Scientist: The target is Endonuclease III from Priestia: MSNVYKLTEKLLSYNEEASNRLKVVKAKEQSADFYEEVKPYAETFFSLLDEWEKAVRKWILETKPKYVHFTQVDAATENLHNVILQSFHKDTRAKQFSKMYISNKYFLESILAEKEKGA

The starting minibinder is: SEVTPEELARVEELVAEMRKLRRKILAIVRSPEPDPAAGQEVEDLFFQVMDALESNDAFERDQLKDFDPETRAKKKAFRDAVDQ

A model of the two together, with the target as the first chain:
């Protein structure tokens, strides 16, 4: 149980970092290099995301939260993957990125809110 | 604004396609073989996802149904602000 909250906090930090990175990348008008920057970062992130997905699915089965469902986990997994990768590219569509970013943020925060209820 | 059965079927199709695209991207990122086209291939794949999502409003509406009322209101307000 505590593991899912720690992993969720890490993903929330990655989501915030991605939002900040896109602003920097667009201001510089320069996308990041794939092999020097994107690939090593993405490999670390994908491992974390896999670990989180397993942990959150187990947590849902064990605690049966009212407002956290498997379909949201599926969507967030895809949206987090997209937000992280797209944050490195100057041509990322800012409005669409923002919608994915906020969906990730609110979902991850809803999981953390269950920690406060479970105390 | 409820999602129709036809819209839901399209959402499910989109989710399946996004999962396929993610698997292709993951294979490229994790490949040990140097490929000078890898960065472009990953970019092309995630822009396919962006194109599909841009054309499918029902996907976002379907996700709202699963959130508590307060979070739904926050998400709606943020999206309305972005769309202006």

Colleague: The structures are computed rather than measured, so every effect on binding is a prediction too.

Scientist: The first candidate puts tyrosine in place of Phe59, which sits in the binder's third helix and just grazes the target's Ala75. What happens?

Colleague: The change is predicted to boost binding, and this candidate becomes the baseline. Tyrosine stays near Ala75 and also brushes the target's Asn79. Its hydroxyl may suit that polar neighbor while the ring is preserved.

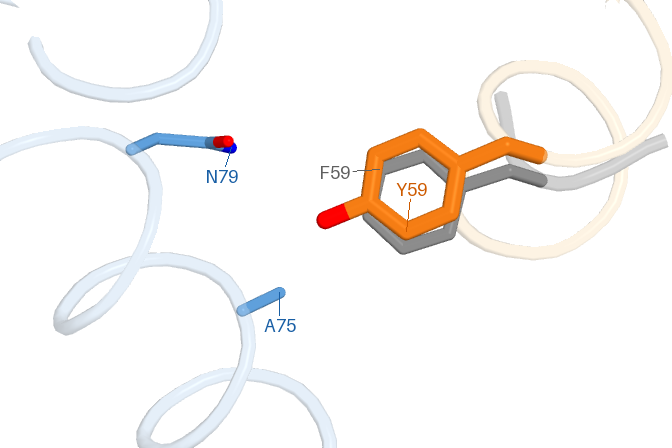
Tyrosine (orange) in place of Phe59 (gray), with the target's Ala75 and Asn79 in blue. Here and below, any dashes link polar atoms that lie close in one sampled model; a bond that most other predictions lack is treated as absent in the text.

Scientist: In the second helix, Val49 lightly touches the target's Asn82. What about leucine in its place?

Colleague: That is predicted to diminish binding, so valine stays. Leucine makes no firmer contact with Asn82, and the binder's Asp66 loses a backbone hydrogen bond to the target's Gln72. The extra bulk may disturb how the helices sit.

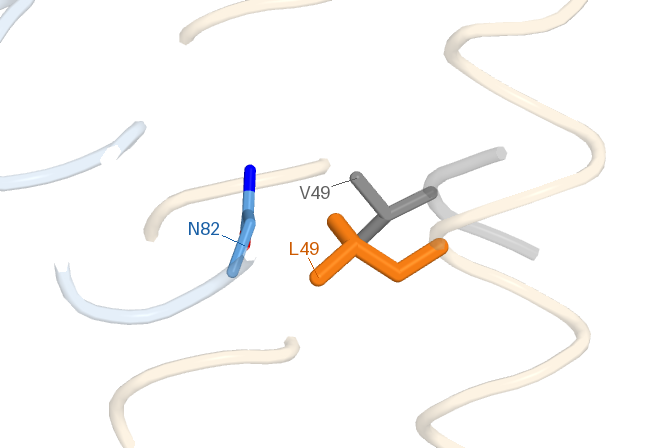
Leucine in place of Val49, beside the target's Asn82.

Scientist: Ala38, in the same helix, nestles against the target's Phe34 and Tyr35. How does leucine in place of Ala38 fare?

Colleague: It is predicted to diminish binding and is dropped. Leucine finds no stable contact with the target, although the binder's Pro34 now meets Tyr35. A larger side chain probably cannot fit where alanine's methyl group does.

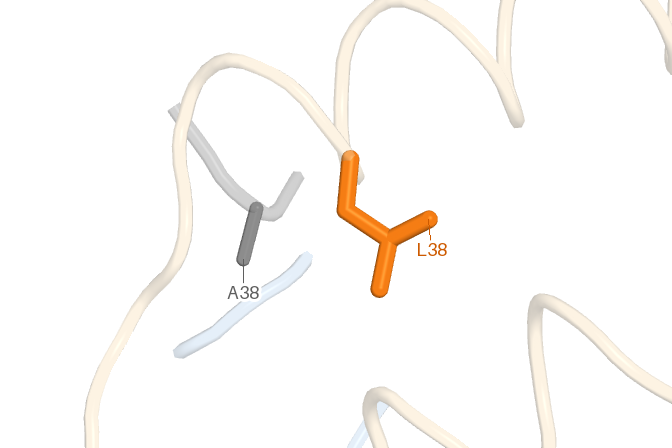
Leucine in place of Ala38, with the old binder laid onto the new pose and no target residue close enough to draw.

Scientist: And tyrosine in place of Arg30, which forms a salt bridge from the first helix to the target's Asp50?

Colleague: Predicted binding is about the same, so the baseline keeps arginine. The ring rests against the target's Glu43 and Phe46, and that packing may offset the lost charge pair.

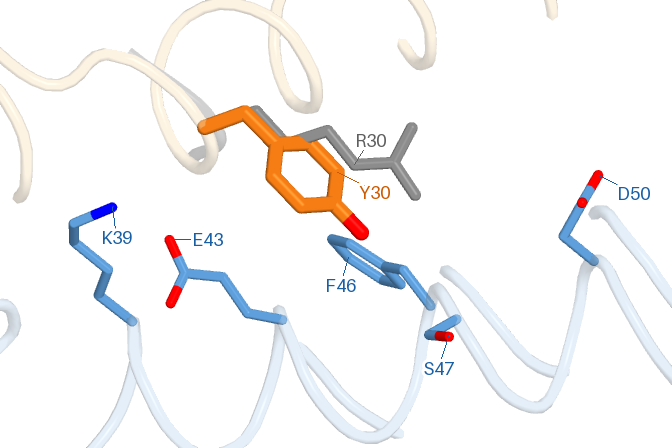
Tyrosine in place of Arg30, with target residues including Glu43, Phe46 and Asp50.

Scientist: Lys74, in the fourth helix, lies against the target's Tyr106. Does arginine in its place matter?

Colleague: Hardly any effect on binding is predicted, and lysine remains. Arginine also lies against Tyr106, suggesting that either long, positive side chain can cover this ring.

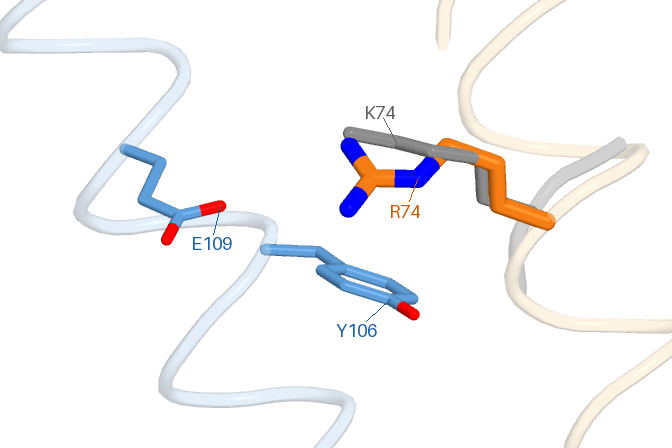
Arginine in place of Lys74, near the target's Tyr106 and Glu109.

Scientist: Met50, in the second helix, fits among the target's Gln86, Thr92, Arg93 and Gln96. What does tryptophan in place of Met50 do?

Colleague: Tryptophan is predicted to diminish binding, so methionine is kept. The new side chain hydrogen-bonds to Gln86 and contacts the target's Gln96, Phe97 and Met100, but leaves Thr92 and Arg93. The binder's Ile25 also parts from the target's Leu85. Flexible methionine likely follows this surface better than a broad, rigid ring.

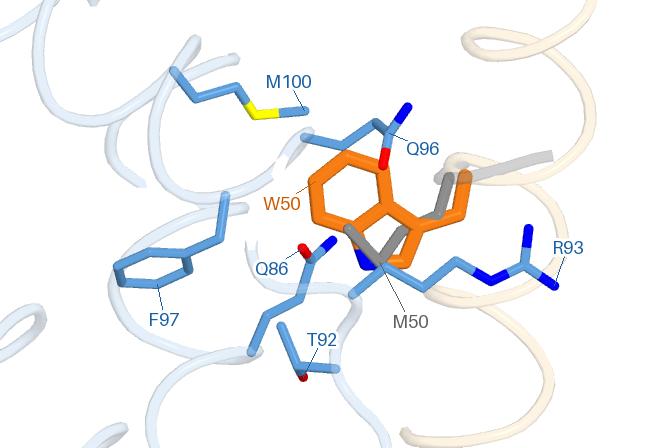
Tryptophan in place of Met50, among the target's Gln86, Thr92, Arg93, Gln96, Phe97 and Met100.

Scientist: Its neighbor Asp51 makes a salt bridge with the target's Arg93. What about asparagine in place of Asp51?

Colleague: Binding is predicted to hold roughly steady, and the baseline stands. Asparagine hydrogen-bonds to Arg93, so a neutral polar partner seems sufficient here.

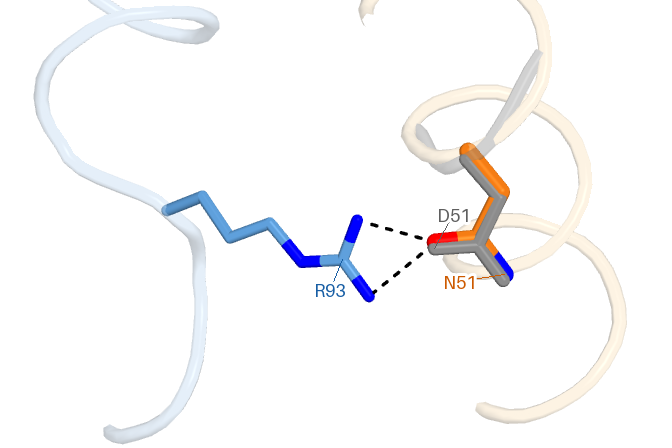
Asparagine in place of Asp51, beside the target's Arg93.

Scientist: Glu54, a turn further along, also pairs with the target's Arg93. How does leucine in its place compare?

Colleague: This change is predicted to diminish binding and is not kept. Leucine touches the target's Gln96, but the salt bridge is gone, and the binder's Met50 loses contact with the target's Thr92. Unlike asparagine at position 51, leucine offers Arg93 no polar group, which may explain the difference.

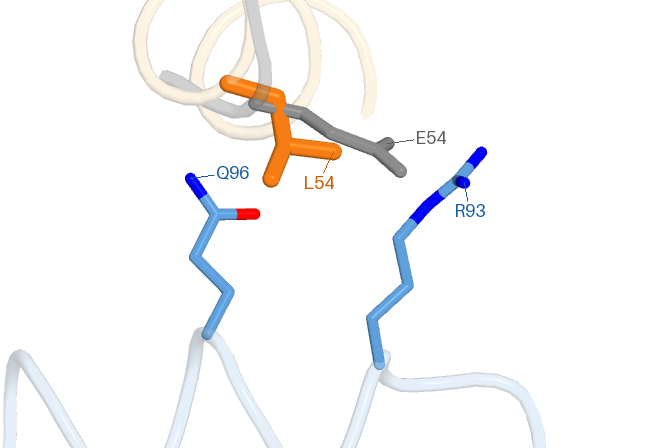
Leucine in place of Glu54, with the target's Arg93 and Gln96.

Scientist: Back at the binder's contact with the target's Phe34 and Tyr35, what happens with threonine in place of Ala38?

Colleague: Threonine is predicted to diminish binding, so alanine stays. It keeps the contact with Phe34 and hydrogen-bonds to Tyr35, so the contacts alone do not explain the loss. Its branched side chain may crowd the site, and it generally suits a helix less well.

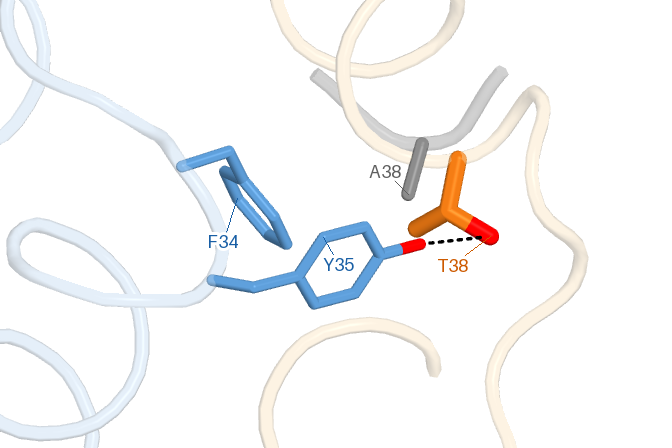
Threonine in place of Ala38, beside the target's Phe34 and Tyr35.

Scientist: Glu60, in the third helix, lies along the target's Lys99 and forms a salt bridge with it. What about phenylalanine in place of Glu60?

Colleague: Phenylalanine is predicted to boost binding, and it joins Tyr59 in the baseline. The ring presses against Lys99 and the target's Met100. Covering methionine and the hydrocarbon part of lysine plausibly outweighs a salt bridge that competes with water, though several contacts elsewhere also rearrange.

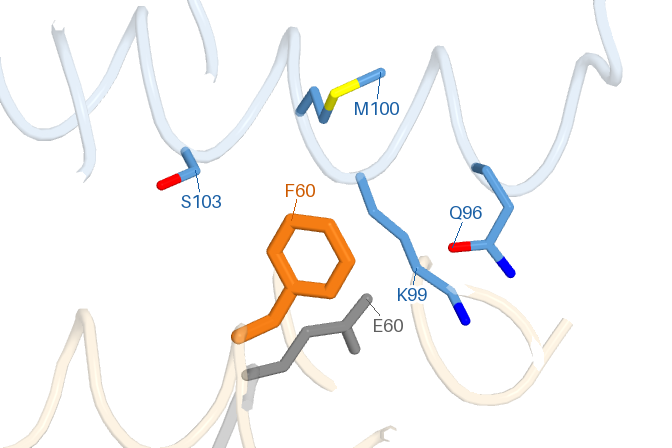
Phenylalanine in place of Glu60, with the target's Gln96, Lys99, Met100 and Ser103.

Scientist: Ile28, in the first helix, only skims the target's Phe34. What does phenylalanine in its place do?

Colleague: It is predicted to diminish binding sharply, and isoleucine is retained. The ring reaches the target's Tyr35 and Lys39, but the whole binder shifts. Despite some new contacts, its Arg22, Ile25 and Val29 lose their packing against the target's Glu78, His81 and Phe34, respectively. Making room for the ring apparently unseats this helix.

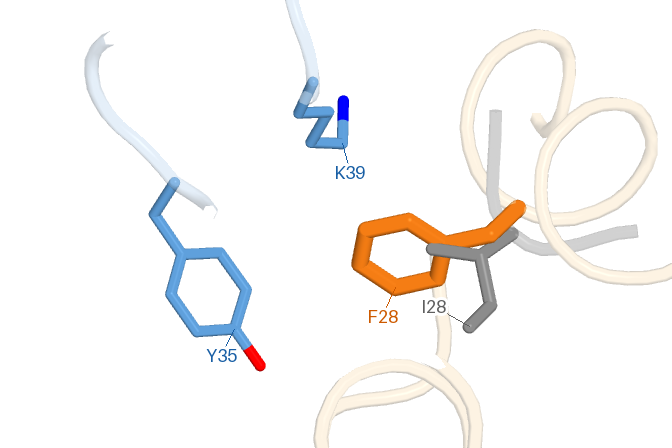
Phenylalanine in place of Ile28, near the target's Tyr35 and Lys39, with the old binder laid onto the new pose.

Scientist: And phenylalanine in place of Ala38, whose methyl group meets the target's Phe34 and Tyr35?

Colleague: That candidate is predicted to diminish binding and is set aside. The ring only grazes Tyr35, the binder moves, and its Val29 and Val42 both lose Phe34. With leucine, threonine and phenylalanine all behind alanine, limited space is the likeliest shared cause.

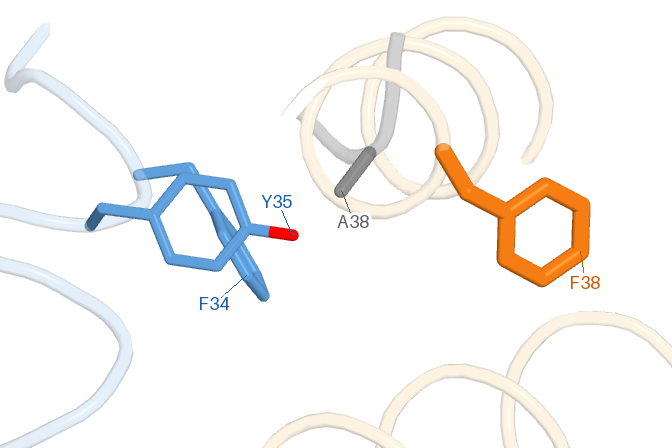
Phenylalanine in place of Ala38, with the target's Phe34 and Tyr35.

Scientist: In this baseline, Arg19 of the first helix has only glancing contact with the target's Asp74 and Glu78. What about asparagine in its place?

Colleague: Predicted binding scarcely moves, so arginine remains. Asparagine just brushes Glu78. Arginine's loose contact with these acids probably contributes little.

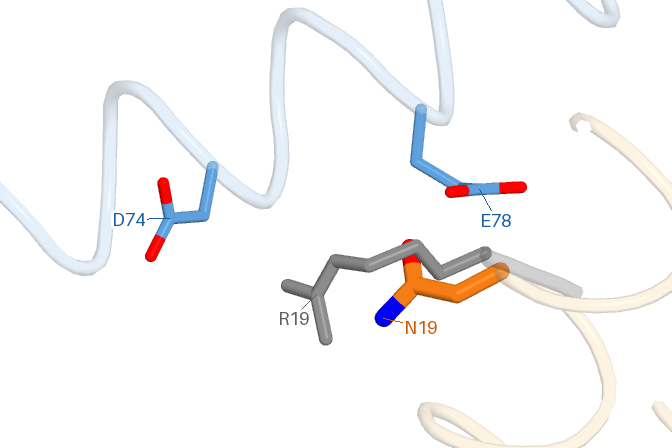
Asparagine in place of Arg19, near the target's Asp74 and Glu78.

Scientist: Lys75, in the fourth helix, now only just reaches the target's Tyr106. How does leucine in place of Lys75 fare?

Colleague: Leucine is predicted to boost binding and is carried into the baseline. It settles against the target's Ile102 and Tyr106, a largely nonpolar patch that probably suits it better than a charged lysine. Elsewhere, the binder's Arg19 forms a salt bridge with the target's Asp74.

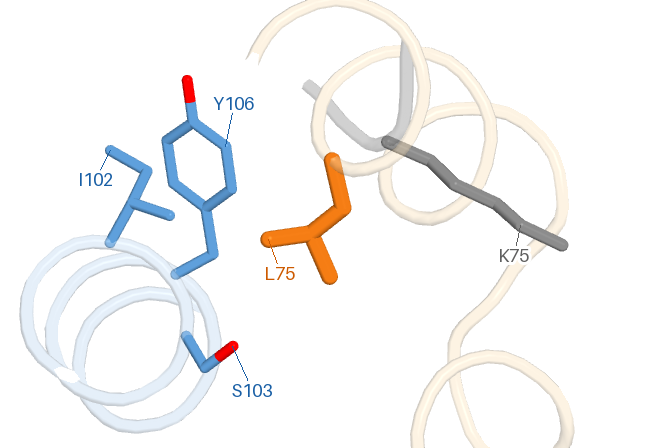
Leucine in place of Lys75, with the target's Ile102, Ser103 and Tyr106.

Scientist: Phe78, in the same helix, rests on the target's Ser98 and Ile102. What happens with glutamate in its place?

Colleague: The change is predicted to leave binding much as it is, and phenylalanine stays. Glutamate still touches Ile102 and adds a hydrogen bond to the target's Tyr106, which may compensate for the missing ring.

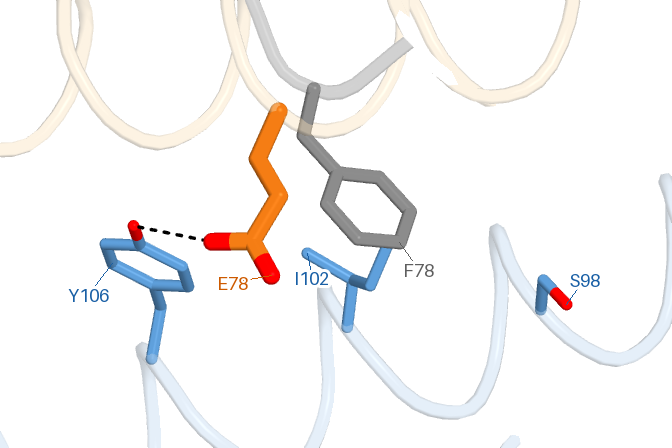
Glutamate in place of Phe78, with the target's Ser98, Ile102 and Tyr106.

Scientist: What about lysine in place of Leu26, which leans from the first helix onto the target's Phe46?

Colleague: No clear difference in binding is predicted, so leucine is kept. Lysine preserves the Phe46 contact and forms a salt bridge with the target's Asp50. However, the binder's Arg19 loses its bridge to the target's Asp74, and other contacts slip, so gains and losses may cancel.

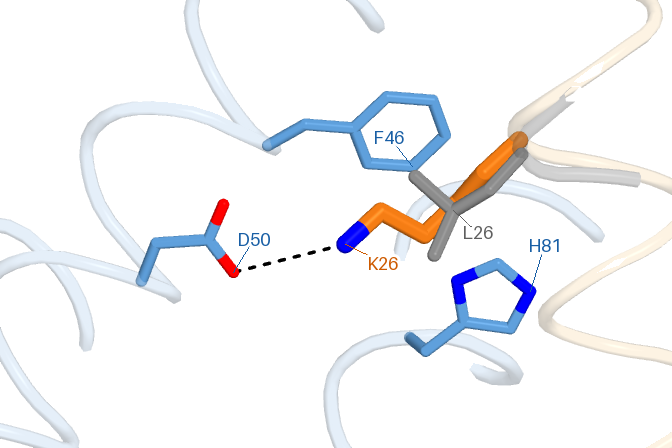
Lysine in place of Leu26, near the target's Phe46, Asp50 and His81.

Scientist: Arg79, in the fourth helix, lies against the target's Lys99. What does leucine in place of Arg79 do?

Colleague: Binding is predicted to stay about level, leaving the baseline unchanged. Leucine also rests on Lys99, suggesting that this contact depends more on the carbon chains than on charge.

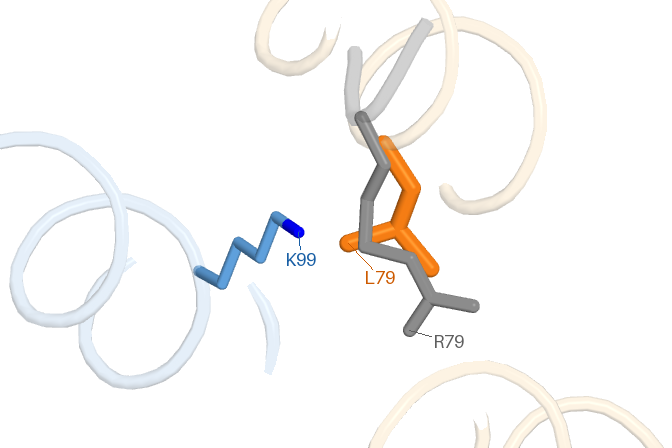
Leucine in place of Arg79, beside the target's Lys99.

Scientist: Which candidate is best overall?

Colleague: The one with tyrosine in place of Phe59, phenylalanine in place of Glu60 and leucine in place of Lys75. Together, these changes are predicted to boost binding greatly over the start. Its sequence is: SEVTPEELARVEELVAEMRKLRRKILAIVRSPEPDPAAGQEVEDLFFQVMDALESNDAYFRDQLKDFDPETRAKLKAFRDAVDQ

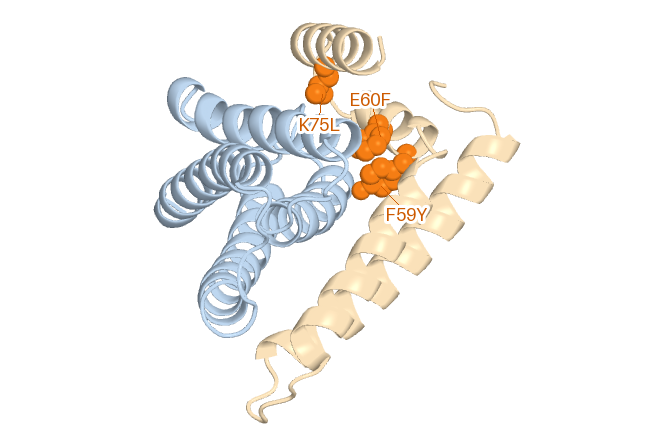
The final complex, with the target pale blue, the binder pale orange, and the changed side chains Tyr59, Phe60 and Leu75 as orange spheres.

Scientist: So what does this target want from a binder?

Colleague: The predictions favor nonpolar cover for the target's helix from Lys99 to Tyr106, supplied by an aromatic ring at binder position 60 and leucine at 75. At 59 they favor tyrosine, which hydrogen-bonds to the target's Asn79 in the final model. They also prefer small alanine at 38, flexible methionine at 50, and glutamate at 54 facing the target's Arg93.

The binder's Ile25, Val29, Val42 and Phe46 provide further modelled packing, although no candidate varies them. Positions 19, 26, 30, 51, 74, 78 and 79 each tolerate the one alternative tried.

What the predictions discourage is added bulk at binder positions 38, 49, 50 and especially 28, or a nonpolar residue at 54. New contacts seem worthwhile only when the rest of the binder stays seated.